Mutating a minibinder against a bacterial lectin

The target was a lectin from Pseudomonadota.

Target sequence, possibly a single domain: MTNTLTPGQSLSKTQSIRSNNNGYELVLQEDGNLVLYRTIDMKALWASGTNGKAASRVIMQGDGNLVLYGYENHCSNPLWSSNTADHPSSYLILQDDGNLVIYYPKDPTWSSNTAS

Starting minibinder: QDPDFDYGKGKAGRRKPEDFRKRLAEANQLLADPNGDPAVITRMLNELLKEVKKAASHYPEFAKRMELRLDELLKQAEVLALAQAQ

The two are predicted to dock like this:
């Protein structure tokens, strides 16, 4: 199980990444919601809020934007994004402290604020 | 802001997701002890799984997530039992 999405990598429905300590998991659910869970009790810590939408996959794009795309427009319809474009080569990491962070190779651009 | 909550609170639900979460955390803590009793843990997990399945009509996404996690923990309990039997 990997803890990152690097440029060009994606999650399809039911796929996930997990922190290295296995304490946290980010999953794109069948209902279309992208959810960060604490694994000891499966408490949801953060979500994209896209449940009920026709989500297809979430992509860590080369431009630094993390984008959840819908299925009905052949992955061309964004349902949610981190709004972090113009940060080329950024990567997403789910940290062992439970924080979900996109790093532009020098500085973070967004987090879920779920560090324990 | 509980994103795993399907529709607020269950109308006829007796058990809330929080009750299942507390029992899952307890099972995880027991599995973290290498001297834990895997037969006790397995019974605990199977009882929880039965109750989660009963709740599935009221909390379908929660039940799906819990069943997947409980299946993982049941496998961990099996590994613990095999390691202790050797």
């Amino acid at each position: 199980m990997t803890n990152t999405l690097t440029p060009g990598q994606s999650l399809s429905k039911t796929q996930s990444i997990r922190s290295n300590n296995n304490g946290y998991e980010l999953v794109l659910q069948e209902d279309g919601n992208l959810v960060l869970y604490r694994t000891i009790d499966m408490k949801a810590l953060w979500a994209s809020g896209t449940n009920g939408k026709a989500a297809s996959r979430v992509i860590m794009q080369g431009d630094g934007n993390l984008v959840l795309y819908g299925y009905e427009n052949h992955c061309s319809n964004p349902l949610w994004s981190s709004n972090t474009a113009d940060h080329p080569s950024s990567y997403l990491i789910l940290q062992d402290d439970g924080n979900l962070v996109i790093y532009y190779p020098k500085d973070p651009t967004w987090s879920s604020n779920t560090a324990s | 802001q509980d994103p795993d909550f399907d529709y607020g609170k269950g109308k006829a639900g007796r058990r809330k997701p929080e009750d299942f979460r507390k029992r899952l955390a307890e099972a995880n803590q027991l599995l973290a002890d290498p001297n834990g009793d895997p037969a006790v843990i397995t019974r605990m997990l199977n009882e929880l799984l039965k109750e989660v399945k009963k709740a599935a009509s009221h909390y379908p996404e929660f039940a799906k997530r819990m069943e997947l996690r409980l299946d993982e923990l049941l496998k961990q309990a099996e590994v613990l039992a095999l390691a202790q039997a050797q």

Every effect reported here rests on a computed assessment of a predicted structure, so neither structures nor outcomes were measured.

The first mutant changed the binder's Arg21 to Lys, Leu24 to Phe, Glu61 to Gly and Arg69 to Gln, and was predicted to weaken binding greatly. In the starting design, which remained the template (the best so far), Arg21 on helix 1 lay against the target's Asp41 and Lys43. Nearby Leu24 covered target Ile40, Asp41 and Met42, while on helix 3, Glu61 met target Asp31 and Arg69 reached target Met42. The mutant could not be placed reliably, so its new contacts were unknown.

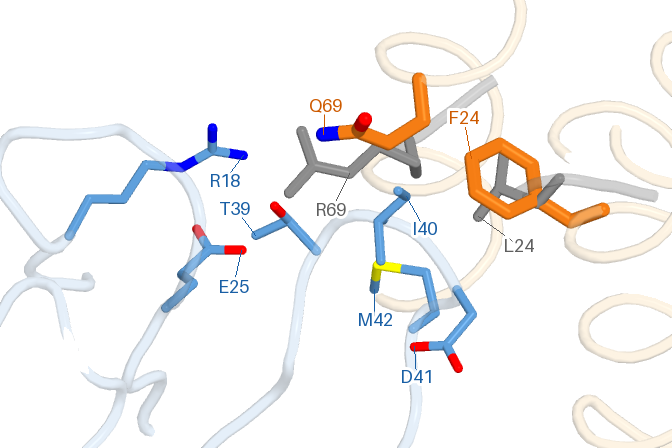
Arg69 to Gln and Leu24 to Phe near target Arg18, Ile40 and Met42, with old side chains gray, new ones orange and target residues blue. Dashes in these pictures mark polar contacts in a single prediction; the description keeps to bonds found in a majority of the models.

With Pro3 to Arg, Asp4 to Glu and Arg65 to Leu, the modelled interface deteriorated sharply, leaving no dependable arrangement. The two loop residues had made no lasting contact, whereas Arg65 on helix 3 had rested on the target's Tyr37 and Met42. That alone was not enough to blame leucine.

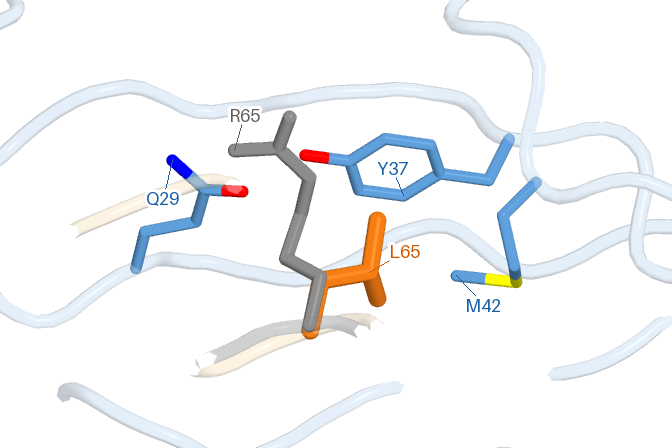
Arg65 to Leu, overlaid on the template beside target Tyr37 and Met42.

Changing Asp4 to Leu, Arg21 to Gly and Arg69 to Met was predicted to weaken binding severely. Glycine removed the side chain that had lain along target Asp41 and Lys43, and may also have loosened helix 1, though there was no trustworthy complex to check.

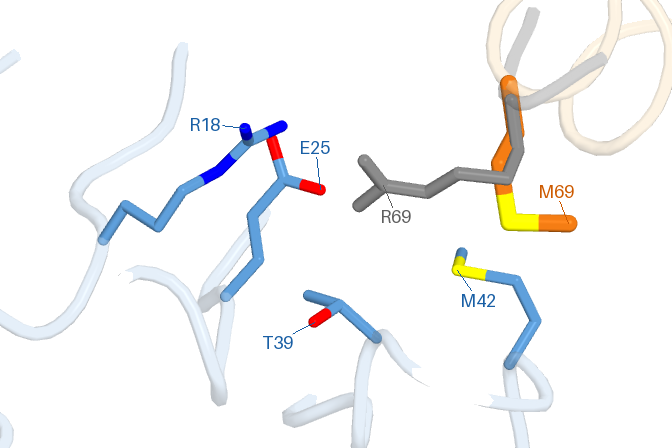
Arg69 to Met, overlaid on the template near target Arg18 and Met42.

Asp2 to Trp, Arg65 to Ile and Arg69 to Pro made the modelled interface deteriorate badly. Loop residue Asp2 had no regular partner, but both arginines had touched target Met42. Proline lacks the backbone hydrogen a helix needs, so it plausibly distorted this part of helix 3.

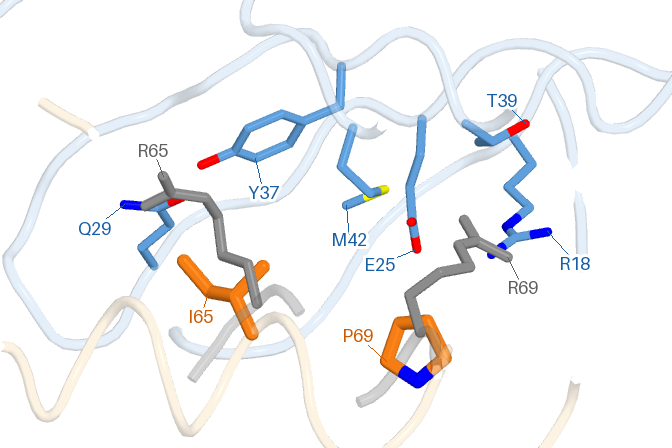
Arg65 to Ile and Arg69 to Pro beside target Arg18, Tyr37 and Met42.

The next mutant combined Asp2 to Glu, Asp4 to Glu and Asn28 to Tyr, and predicted binding weakened greatly. The loop mutations preserved charge. Asn28 on helix 1, however, had hydrogen bonded to the backbone of target Ile40, and a bulky tyrosine may not have fitted there.

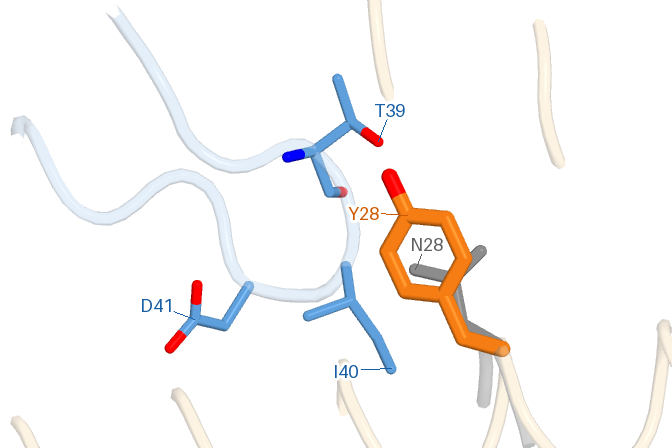
Asn28 to Tyr, overlaid on the template at target Thr39, Ile40 and Asp41.

After Arg65 to Phe and Met66 to Leu, the modelled interface deteriorated steeply. Both original side chains had leaned on target Met42. A rigid ring and a branched chain might have followed that surface less easily, although their effects could not be separated.

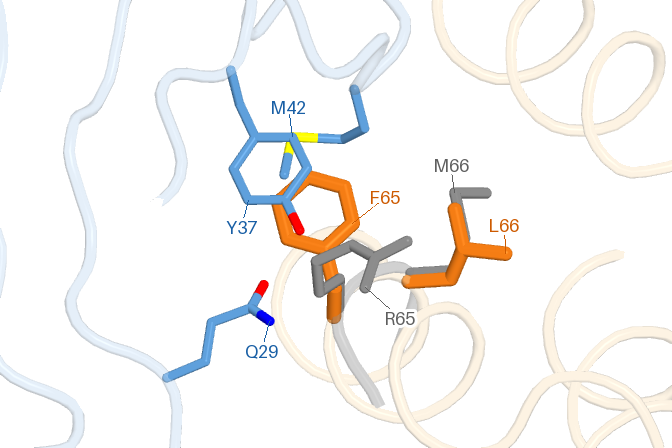
Arg65 to Phe and Met66 to Leu, overlaid on the template near target Tyr37 and Met42.

Leu24 to Tyr, Glu61 to Met and Arg65 to Leu left predicted binding about unchanged, and the template stayed. The binder shifted, yet Tyr24 and Leu65 kept their predecessors' partners, while Met61 touched target Gln29 as well as Asp31. Position 65 could therefore do without a positive charge, at least in this combination.

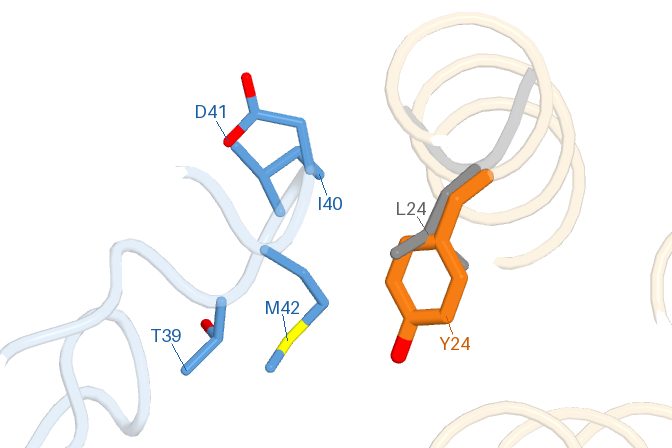
Leu24 to Tyr beside target Ile40, Asp41 and Met42.

Asp4 to Ser, Gly8 to Ala and Glu61 to Met were predicted to strengthen binding greatly, and this mutant became the template. Glu61 had held a negative charge close to target Asp31. Neutral Met61 lay against target Asp31 and Gln29, presumably relieving that repulsion. In the loop, where Asp4 had no stable partner, Ser4 made a backbone hydrogen bond to target Asn33 and touched target Val35. Ala8, like the glycine before it, made no lasting contact. Either the loop or the helix change could have driven the gain.

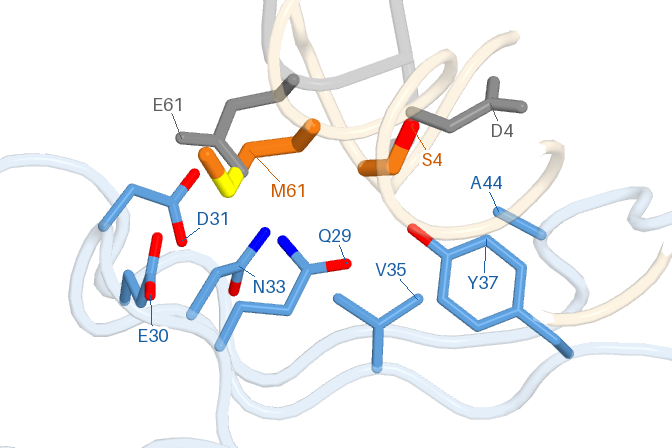
Glu61 to Met and Asp4 to Ser among target Gln29, Asp31, Asn33 and Val35.

With Leu24 to Lys and Arg69 to Ser, the modelled interface deteriorated drastically. In the new template, Arg69 hydrogen bonded to the backbone of target Thr39 and touched target Met42, despite sitting near the target's positive Arg18. Serine was probably too short for that role, and Lys24 brought a charge to a largely hydrophobic patch.

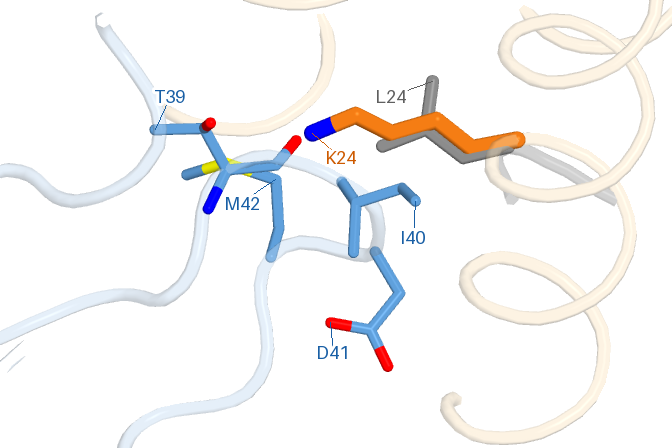
Leu24 to Lys, overlaid on the template by target Ile40, Asp41 and Met42.

A mutant carrying Phe5 to Leu, Leu24 to Ile, Ala25 to His and Arg69 to Thr was predicted to bind far more weakly. Phe5 had touched target Asn51, and Ala25 had shared a backbone-to-backbone hydrogen bond with target Ile40. Histidine may have crowded that close approach, but every mutation here altered a contact residue.

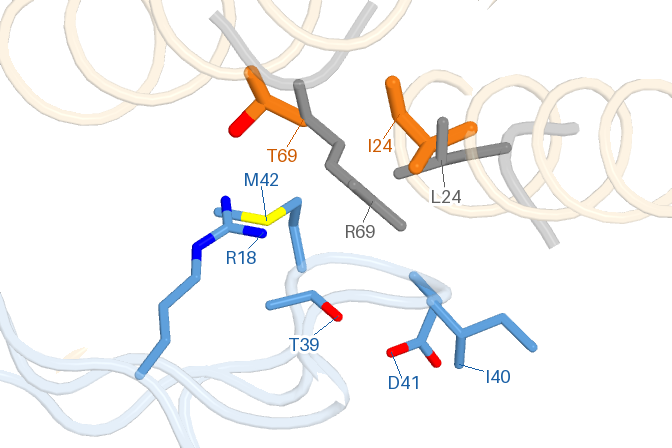
Leu24 to Ile and Arg69 to Thr near target Thr39, Ile40 and Met42.

Leu24 to Val and Arg69 to Lys caused the modelled interface to deteriorate sharply. Both kept their chemical class but shortened the reach toward target Met42, and lysine lacks arginine's broad hydrogen bonding group. Hydrophobicity and charge alone were apparently not enough for this pair.

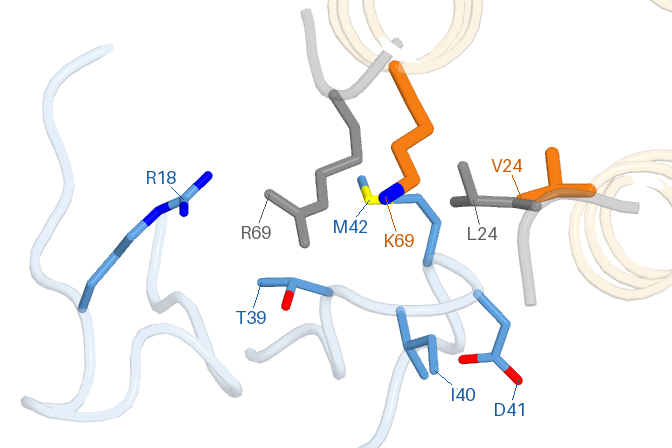
Leu24 to Val and Arg69 to Lys around target Thr39 and Met42.

Predicted binding weakened severely...

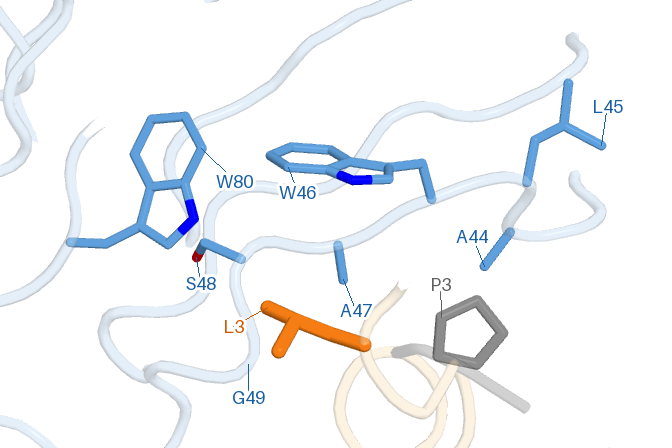
Pro3 to Leu, overlaid on the template beside target Ala44, Trp46 and Ala47.

Asn28 to Ser and Arg65 to Met improved the modelled interface, and both were carried forward. Ser28 preserved the hydrogen bond to the backbone of target Ile40. Met65 gave up the template's salt bridge to target Glu25, but kept the target's Val27, Tyr37 and Met42 and added its Gln29. A flexible, nonpolar chain seemed to suit this mostly hydrophobic surface, though it was not tested alone. Elsewhere, Ala25 settled against target Ile40 as Leu24 lost that contact, and Arg69 added packing against target Thr39.

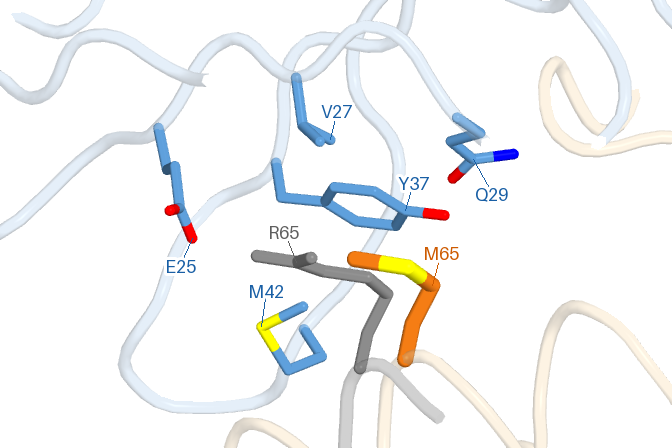
Arg65 to Met among target Glu25, Val27, Gln29, Tyr37 and Met42.

Arg21 to Asn with Ser28 to Met was predicted to weaken binding greatly. Asparagine probably could not span target Asp41 to Lys43 as arginine had, and a methionine side chain could not donate serine's hydrogen bond to target Ile40.

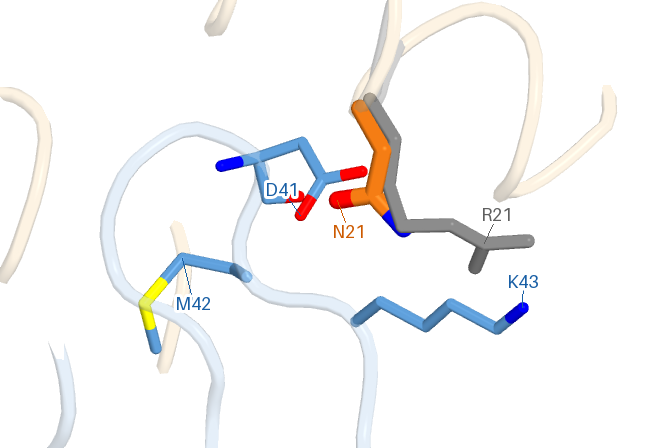
Arg21 to Asn, overlaid on the template at target Asp41, Met42 and Lys43.

When the binder took Pro3 to Tyr, Phe5 to Gly, Pro17 to Gln and Gln29 to Arg, the modelled interface improved, giving a new template. The contacts did not explain why. Pro3 had made a backbone hydrogen bond to target Asn33 and lain against target Ala44, Trp46 and Ala47, whereas Tyr3 only grazed Asn33 and Ala47. Gly5 brushed target Asn33 and Asn51, and neither new residue on helix 1 held a contact.

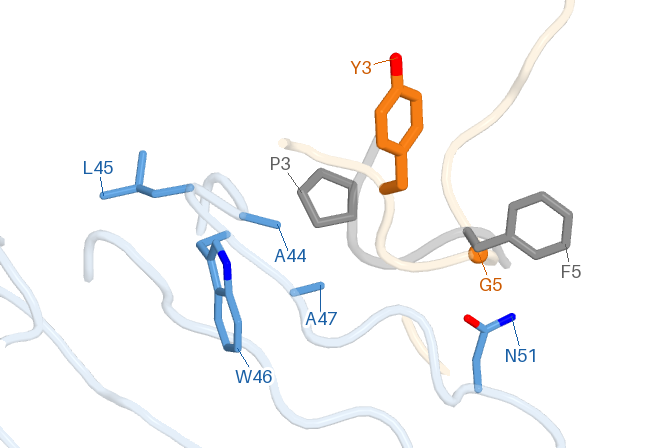
Pro3 to Tyr and Phe5 to Gly near target Ala44, Trp46, Ala47 and Asn51.

Mutating the binder's Asp33 to Asn, Lys64 to Arg and Glu78 to Pro made little difference to predicted binding, so the template stood. Arg64 on helix 3 kept lysine's salt bridge to target Glu30, and the other two positions had no consistent partner before or after.

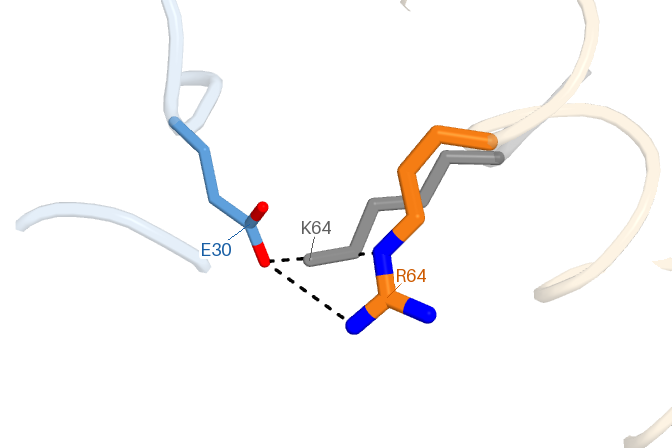
Lys64 to Arg beside target Glu30.

With Gly5 to Val, Tyr7 to Leu, Ser28 to Asp and Lys64 to Tyr, the modelled interface deteriorated heavily. Tyr7 in the loop and Ser28 had hydrogen bonded to the target backbone at Ala44 and Ile40, respectively. Neither leucine nor charged aspartate has a side-chain donor, and Tyr64 could not form the salt bridge to target Glu30, so several losses may have added up.

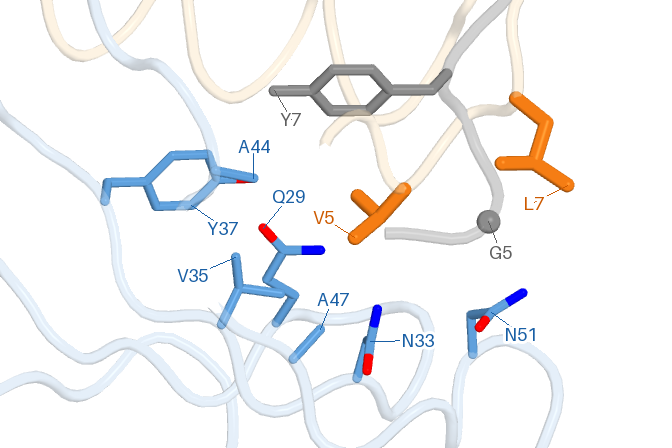
Gly5 to Val and Tyr7 to Leu, overlaid on the template near target Asn33, Ala44 and Asn51.

The best design carried Tyr3, Ser4, Gly5, Ala8, Gln17, Ser28, Arg29, Met61 and Met65. Its interface was modelled with confidence, and it was predicted to bind far more strongly than the start.

Final sequence: QDYSGDYAKGKAGRRKQEDFRKRLAEASRLLADPNGDPAVITRMLNELLKEVKKAASHYPMFAKMMELRLDELLKQAEVLALAQAQ

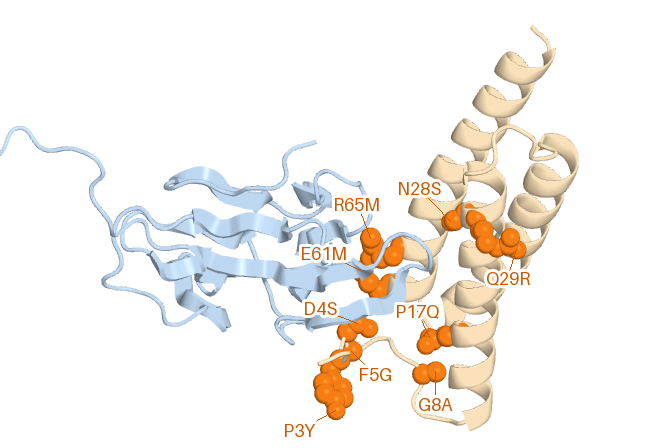
The whole final complex, with the target pale blue, the binder pale orange and side chains that differ from the start as orange spheres.

The predictions favored a binder that surrounded target Met42 with Leu24, Met65, Met66 and Arg69. On helix 3, they preferred uncharged, flexible methionines at position 61, beside target Asp31, and at 65, over target Val27 and Tyr37. A positive residue at 64 paired with target Glu30, and Glu72 with target Arg18. Helix 1 fared best with a long Arg21 across target Asp41 and Lys43, a small Ala25, and a compact hydrogen bond donor at 28 facing target Ile40. In the loop, Ser4 and Tyr7 supplied hydrogen bonds to target Asn33 and Ala44.

Since mutations always came in groups, the warnings remained inferences. The predictions argued against an acid beside target Asp31, proline at helix positions 25 and 69, and bulky or acidic residues at 28. Every mutant that replaced Arg21 or Arg69, even with lysine, was predicted to bind far more weakly.